# A nanobody against a Virgibacillus SLAP domain-containing protein

A tyrosine in a target loop was the landmark of this site, touched by both the nanobody's CDR3 and its framework. The target was a SLAP domain-containing protein from Virgibacillus, and the site ran from that loop across several strands to a helical region. All structures here were computer-generated and all binding effects were predicted from them, so nothing was measured.

Target sequence: MKQKLQFEPAWDKTISKRDRREIEQTFDSLISLPKSGIHFSLLRQAKNYQNSLLLTVLIHNRNSEPFVFDNPVLQYRMDDLIFARHAFVFSYTIPKKTSLPWTFIFPAGTYTEQATRLQGKLEIAARLA

Starting nanobody: QVQLVESGGGLVQAGGSLRLSCAVSGRTFSSQPHGWFRQAPGKEREFVAGISVKHGEEYVADSAKGRFTISRDNAKNSVYLQMDSLKPEDTALYYCAAPDDGWFTFFVHQEFFAYWGQGTQVTVSS

Structure prediction before any mutation:
Amino acid sequence: MKQKLQFEPAWDKTISKRDRREIEQTFDSLISLPKSGIHFSLLRQAKNYQNSLLLTVLIHNRNSEPFVFDNPVLQYRMDDLIFARHAFVFSYTIPKKTSLPWTFIFPAGTYTEQATRLQGKLEIAARLA
Amino acid sequence: QVQLVESGGGLVQAGGSLRLSCAVSGRTFSSQPHGWFRQAPGKEREFVAGISVKHGEEYVADSAKGRFTISRDNAKNSVYLQMDSLKPEDTALYYCAAPDDGWFTFFVHQEFFAYWGQGTQVTVSS
Repeated sequence: MKQKLQFEPAWDKTISKRDRREIEQTFDSLISLPKSGIHFSLLRQAKNYQNSLLLTVLIHNRNSEPFVFDNPVLQYRMDDLIFARHAFVFSYTIPKKTSLPWTFIFPAGTYTEQATRLQGKLEIAARLA
Repeated sequence: QVQLVESGGGLVQAGGSLRLSCAVSGRTFSSQPHGWFRQAPGKEREFVAGISVKHGEEYVADSAKGRFTISRDNAKNSVYLQMDSLKPEDTALYYCAAPDDGWFTFFVHQEFFAYWGQGTQVTVSS
């Protein structure tokens, strides 16, 4: 089954044609991703007026089965350096072989200033007991 | 030092019109999207209208469709909100806003915006 790019309705309503094309181009370069698992391709990082870090990604479900996010802990790291970590209130099922854009908001205090200058990788982290 | 400065608010009778202006400085205006939000007393800030960098990429909230028009003038580094057929429920403090560099054309949620003006008051009397 071929990987599909999907946009949530809120994205479809408000995203510019230029930004849509850039997302589509990033999606088209999937060949470097592993053929299974959950992966994130970074599209943008920014800050908002509350000094939260906004990480906009393509979420890739490379599996042949749907994947359920149920209040995940996500971390943004480079090697052993954790730039950001946060437990999200987020419940969402990603269909099999599907990629979609999403913005994760890391509140002030959950990220280091290195996150604003260096490019890391977003990943699902284990919950702490 | 990005600054957004709203002007053009005031007192107007129901059915009237106002044109709000947002002067932008401290960034490259022509490459950036902009939006208008409003906040009535006791209510949360809500999206009113957004405009992308390209002509014809505008979005107006359902509560204002057909009555409000957003536009931009790149030569004057300004965004405008033309408000026609004003109603008392349009009474609010109106804010100009812009996202951080480059990405988000005009998402409807305030948490995606990095820069805000101080606001200009619009009061619509019956």

Numbering is sequential along each chain and follows no antibody scheme. At the start, binder Gln110, Phe113 and Trp116 met that tyrosine, Tyr49. Binder Phe104 and Phe112 lay on the strands, while Phe106 and Phe107 reached the helical region. Each variant was built on and compared with the best design so far, the incumbent.

## CDR3 along the strands and nearby surface

Once Asp101Asn + Ala114Gln was made, the predicted interaction with the target was strengthened. Binder Asp101 had no consistent partner, whereas Asn101 hydrogen-bonded to the backbone of target Gln45. Gln114 kept alanine's packing against target Asn48 and added a bond to the Tyr49 backbone. Amides can both donate and accept hydrogen bonds, which may suit exposed backbone, but neither mutation can be credited alone. The pair became the incumbent.

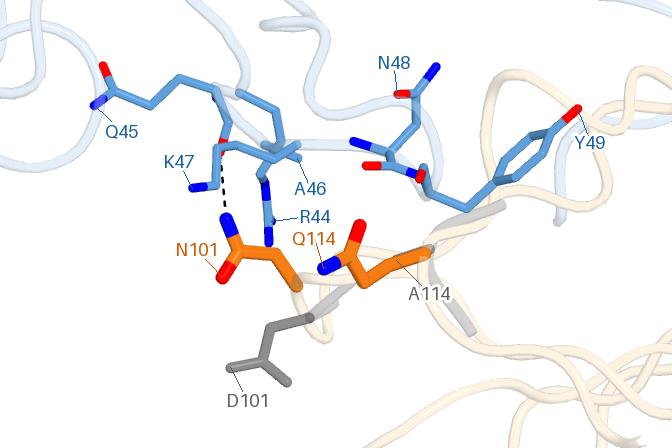
Asp101Asn + Ala114Gln beside target Arg44 through Tyr49, with old side chains in gray, new ones in orange and target residues in blue. Only one of the repeated predictions is pictured each time, with dashes for its possible hydrogen bonds; the text follows the consensus of the predictions, so the two can differ.

With Val108Tyr, predicted affinity held about level. Valine had only grazed target Thr14, and tyrosine only grazed Ala10, suggesting a peripheral position where a larger side chain gained little. The incumbent kept Val108.

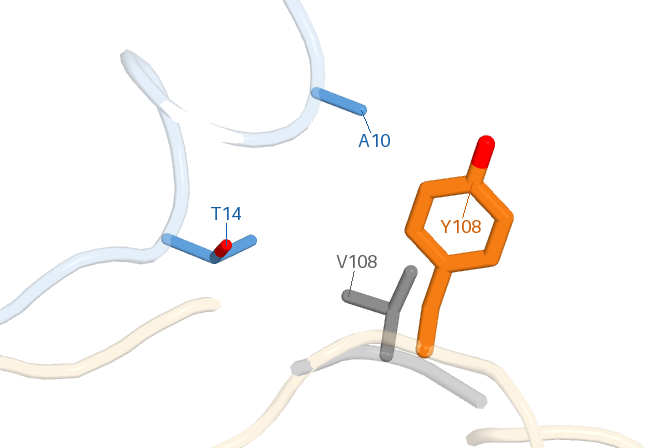
Val108Tyr near target Ala10 and Thr14.

In the computational screen, Trp103Leu was predicted to strengthen binding. The tryptophan had hydrogen-bonded to target Asp19 and rested against Asp19, Ile23, Leu43, Arg44 and Thr56. Leucine instead settled on target Ala46 and Leu54. Binder Phe104 also gained packing on target Trp11, and Gln114 gained a bond to the Asn48 backbone. A smaller aliphatic side chain probably let the whole loop seat better, despite touching less itself. Leu103 was carried forward.

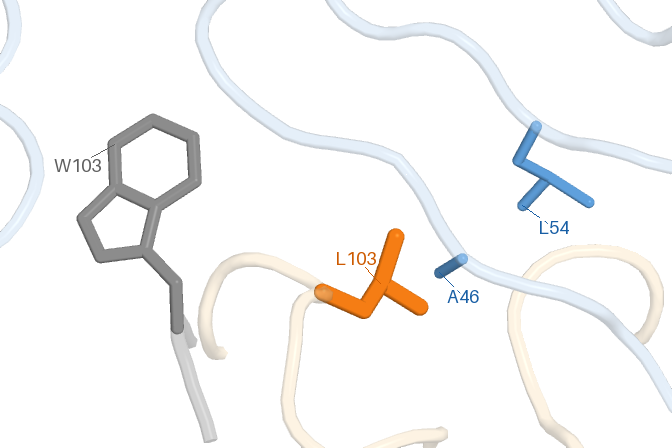
Trp103Leu with target Ala46 and Leu54, the old binder superimposed on the new pose.

With Asp100Ser in place, the modelled binder held the target far more loosely. Serine preserved the hydrogen bond to the backbone of target Lys47 but lost the packing on Ala46. Binder Gln114 also lost its bonds to the target's Asn48 and Tyr49 backbone. Aspartate, which stayed, may therefore help align the loop beyond its own contacts.

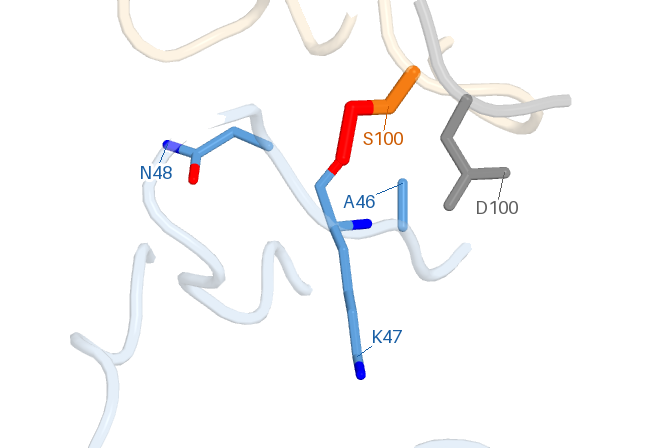
Asp100Ser beside target Ala46, Lys47 and Asn48.

Pro99Gln + Gly102Asp was expected to weaken binding severely. Binder Pro99 had made no stable target contact, while the Gly102 backbone had bonded to target Arg44. The variant could not be placed reliably and was dropped. Proline and glycine both strongly influence loop shape, but this pair could not show which loss mattered.

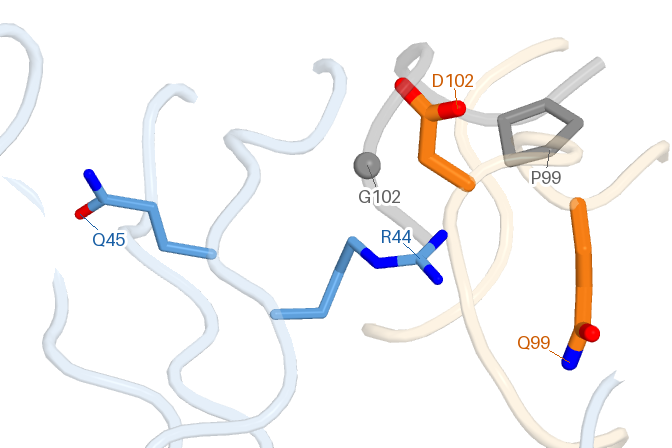
Pro99Gln + Gly102Asp with target Arg44 and Gln45.

For Phe112Tyr, the predicted call was reduced binding. Either ring lay against target Leu54 and Thr103, so the contacts did not explain the difference. One possibility is that the added hydroxyl was costly to bury without a partner. Phe112 stayed.

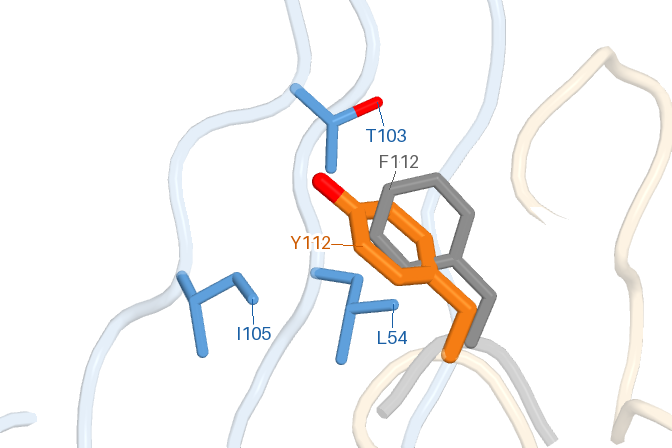
Phe112Tyr with target Leu54, Thr103 and Ile105.

Once Pro99Gln was made alone, the predicted interaction was badly undermined, again without a trustworthy pose. This mutation was enough to cause a loss like that of the earlier pair, leaving the effect of Gly102Asp unknown. Proline was kept. Since it had no steady hold on the target, its likely job was to restrain the base of CDR3.

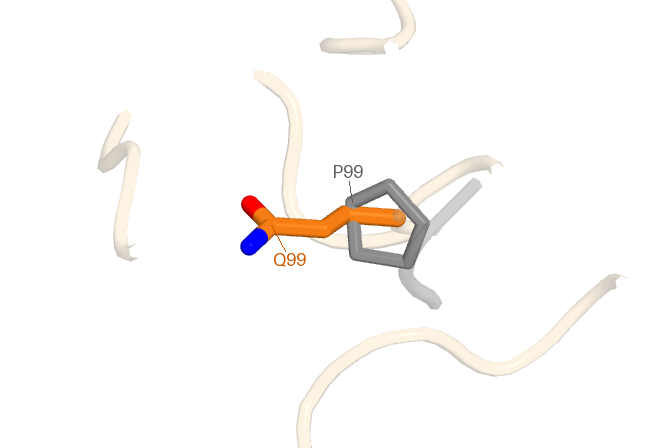
Pro99Gln laid onto the earlier design's pose, with no target residue near enough to draw.

As a result of Leu103Phe, computed affinity decreased. Phenylalanine touched the same target residues, Ala46 and Leu54, and binder Gln110 gained packing on Tyr49. However, binder Phe104 left target Trp11 and Gln114 lost its Asn48 backbone bond, undoing the indirect gains that had come with leucine. Both aromatics tried here seemed too bulky for the best seating, and Leu103 remained.

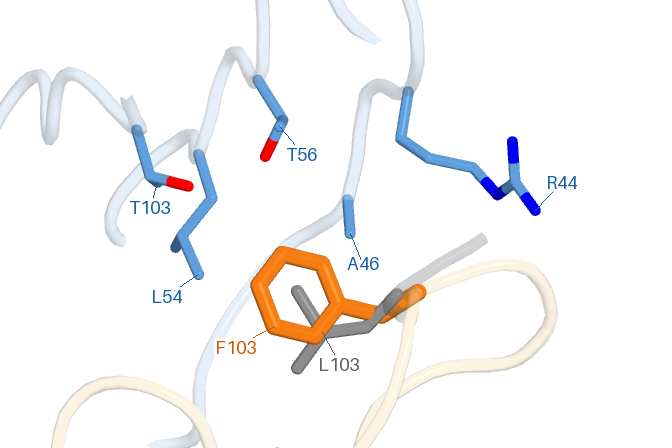
Leu103Phe among target Arg44, Ala46, Leu54, Thr56 and Thr103.

## The helical side around target Trp11 and Thr14

The screen predicted that Phe106Trp would weaken binding. Binder Phe106 had packed against target Thr14 and bonded to it through its own backbone. Tryptophan kept the packing without the bond, and binder Phe104 lost contact with target Trp11. The larger ring may have nudged the loop out of position, and it was not kept.

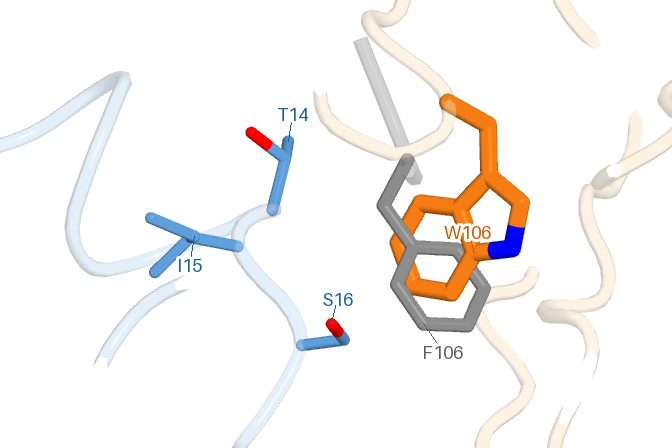
Phe106Trp beside target Thr14, Ile15 and Ser16.

Carrying Phe106Tyr, the binder was modelled as binding more loosely. Tyrosine gave up both Thr14 interactions and lay against target Ala10. Binder Phe104 lost target Asp19, Leu43 and Arg44, while Leu103 picked up Asp19 and Arg44. A single hydroxyl apparently rearranged the neighbouring packing, and the incumbent stood.

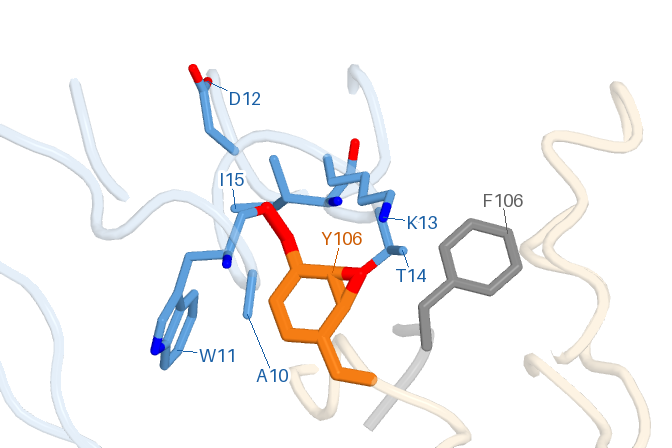
Phe106Tyr with target Ala10 through Ile15, the old binder superimposed on the new pose.

Glu57Thr, in CDR2, was expected to weaken binding greatly. Glutamate had rested on target Ser16 and hydrogen-bonded to the Lys17 backbone. Threonine merely brushed Lys13, Thr14 and Ser16, although binder Thr105 gained packing on Thr14. Target Lys17 lies at the start of a helix, where free backbone NH groups favor a carboxylate. Threonine probably lacked both the reach and the charge, and Glu57 stayed.

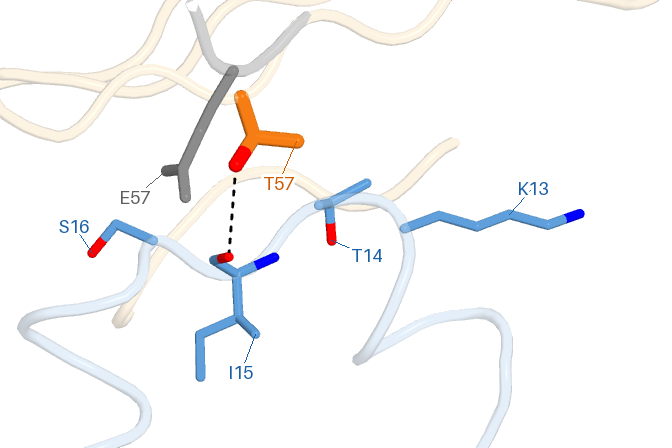
Glu57Thr with target Lys13 through Ser16, the old binder laid onto the new pose.

The prediction for Phe107Val was reduced binding. The binder's ring had leaned on target Trp11, whereas valine found no lasting contact. Binder Asp100 also lost its packing on target Ala46, and Phe106 its backbone bond to Thr14. Valine was presumably too short to reach the indole, and Phe107 was retained.

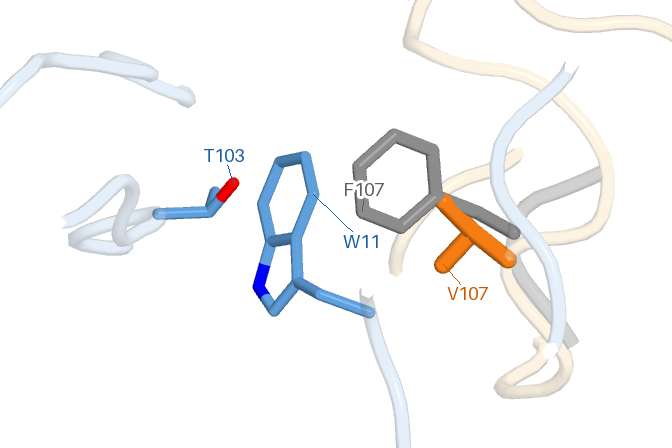
Phe107Val with target Trp11 and Thr103.

Once Phe106Ile was made, the computed interaction was sharply undermined. Isoleucine traded the Thr14 contacts for packing on target Trp11 and Ile15. Binder Glu57 gained packing on target Lys17, but Asp100 lost its hold on Ala46 and Lys47, and Phe104 lost Trp11. Phe106 stayed, and its replacements together suggested that exact shape mattered more than hydrophobicity alone.

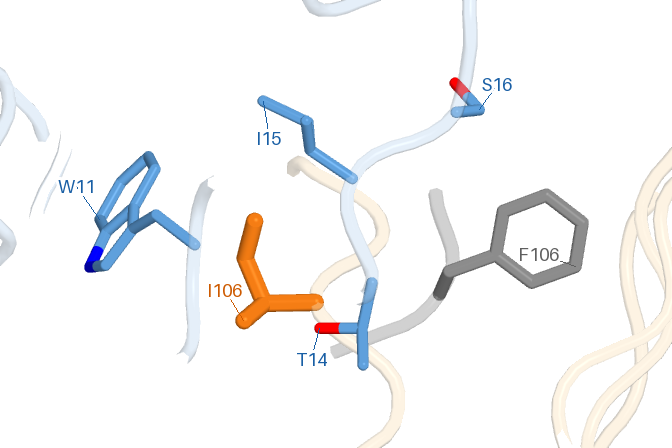
Phe106Ile among target Trp11, Thr14, Ile15 and Ser16.

## Hydrogen bonds across the strand and helix contacts

As a result of Gly102Leu, predicted affinity fell steeply. The binder's backbone bond to target Arg44 survived, so the contacts offered no explanation. Glycine may permit a backbone conformation or close approach that a side chain hinders. It remained in the incumbent.

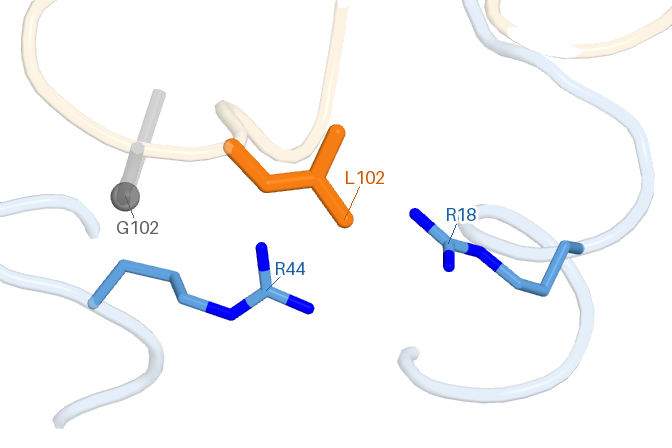
Gly102Leu with target Arg18 and Arg44, the old binder superimposed on the new pose.

In the screen, Thr105Leu + Phe113Ser was predicted to weaken binding. Leu105 kept the backbone bond to target Asp19 but lost threonine's side-chain bond to it and the packing on Ser16. Ser113 preserved the backbone pairing with target Tyr49. Elsewhere, binder Phe106 and Gln114 lost their bonds to target Thr14 and Asn48, respectively, and Phe107 left Trp11. Removing the threonine hydroxyl is a plausible cause, but neither mutation was tested alone. Both were discarded.

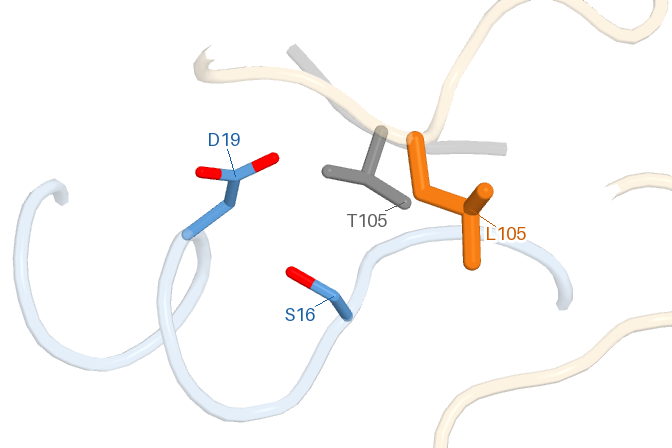
Thr105Leu beside target Ser16 and Asp19.

With Asp100Gly in place, the binder was predicted to bind far more loosely. Glycine kept neither the packing on target Ala46 nor the Lys47 backbone bond. Binder Phe106 also lost its packing on target Thr14, and Gln114 its bond to Asn48. As with serine, the changes spread along CDR3, supporting an organizing role for the retained Asp100.

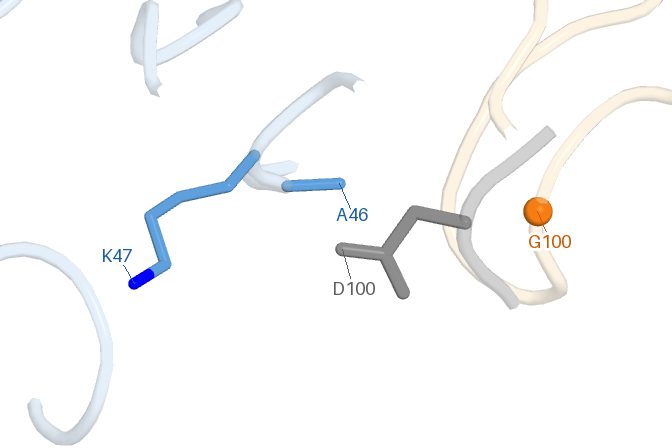
Asp100Gly beside target Ala46 and Lys47.

Gln114Glu was expected to weaken binding drastically. Glutamate still lay against target Asn48 but lost the bonds to the Asn48 and Tyr49 backbone. Binder Tyr59 gained a bond to the target's Thr14 backbone, while Phe104 and Phe106 lost packing on Trp11 and Thr14, respectively. A charged carboxylate cannot donate a hydrogen bond to a backbone carbonyl, which probably explains why similar size was not enough. Gln114 stayed.

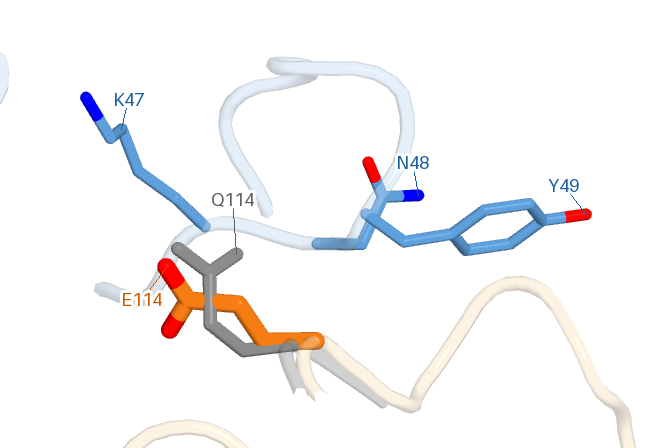
Gln114Glu with target Lys47, Asn48 and Tyr49.

For Glu57His + Gly102Val, the predicted call was greatly reduced binding. The original binder residues had bonded to target Lys17 and Arg44, respectively, but the variant gave no dependable pose from which to read new contacts. Both positions had been sensitive on their own, so either mutation could have contributed. Neither was kept.

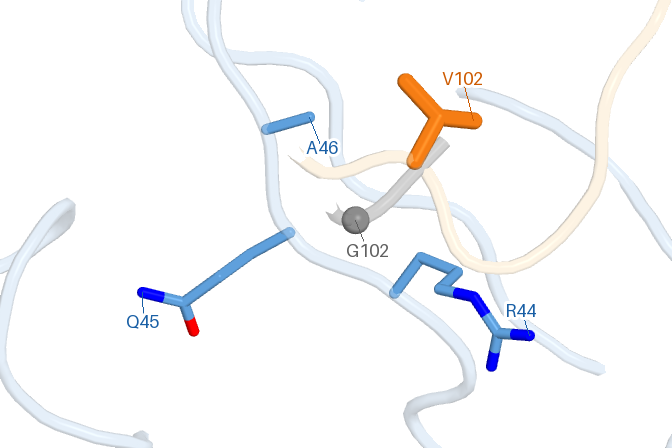
Gly102Val with target Arg44, Gln45 and Ala46, the variant laid onto the earlier design's pose.

## The whole interface

The best design overall was Asp101Asn + Trp103Leu + Ala114Gln. It was predicted to bind better than the starting nanobody, with a confidently modelled interface.

Final nanobody: QVQLVESGGGLVQAGGSLRLSCAVSGRTFSSQPHGWFRQAPGKEREFVAGISVKHGEEYVADSAKGRFTISRDNAKNSVYLQMDSLKPEDTALYYCAAPDNGLFTFFVHQEFFQYWGQGTQVTVSS

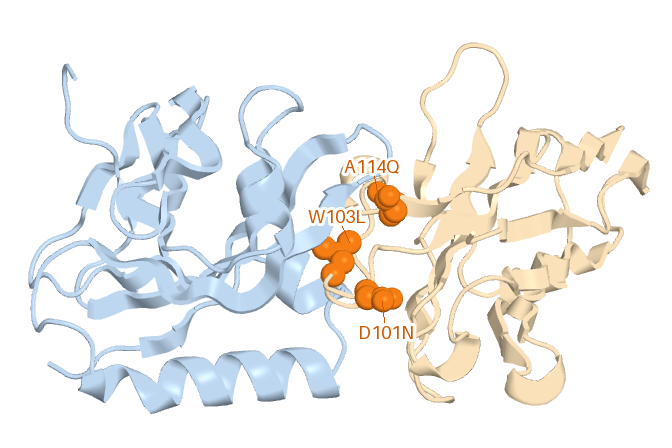
The final complex, with the target in pale blue, the binder in pale orange and the side chains changed from the start as orange spheres.

The predictions favor a binder that hydrogen-bonds to this target's exposed backbone. Along target Gln45 to Tyr49, that means aspartate at binder position 100 and glutamine at 114, with asparagine at 101 supported only as part of a pair. On the helical side, they favor the long acidic Glu57 at target Lys17 and, less certainly, the Thr105 hydroxyl at target Asp19.

For packing, they favor a compact leucine at binder position 103 and phenylalanine at 106, 107 and 112, facing target Thr14, Trp11 and Leu54, respectively. Binder Phe104 bridged helices and strands, and Gln110 and Trp116 met target Tyr49, though none of these was varied. Binder Lys54, near the like charge of target Arg18, also went untested.

The predictions argue against aromatics at binder position 103, added ring hydroxyls at 106 or 112, shorter side chains at 57, 100 or 107, and a negative charge at 114. They also favor keeping Pro99 and Gly102, which probably give CDR3 the shape its contacts depend on.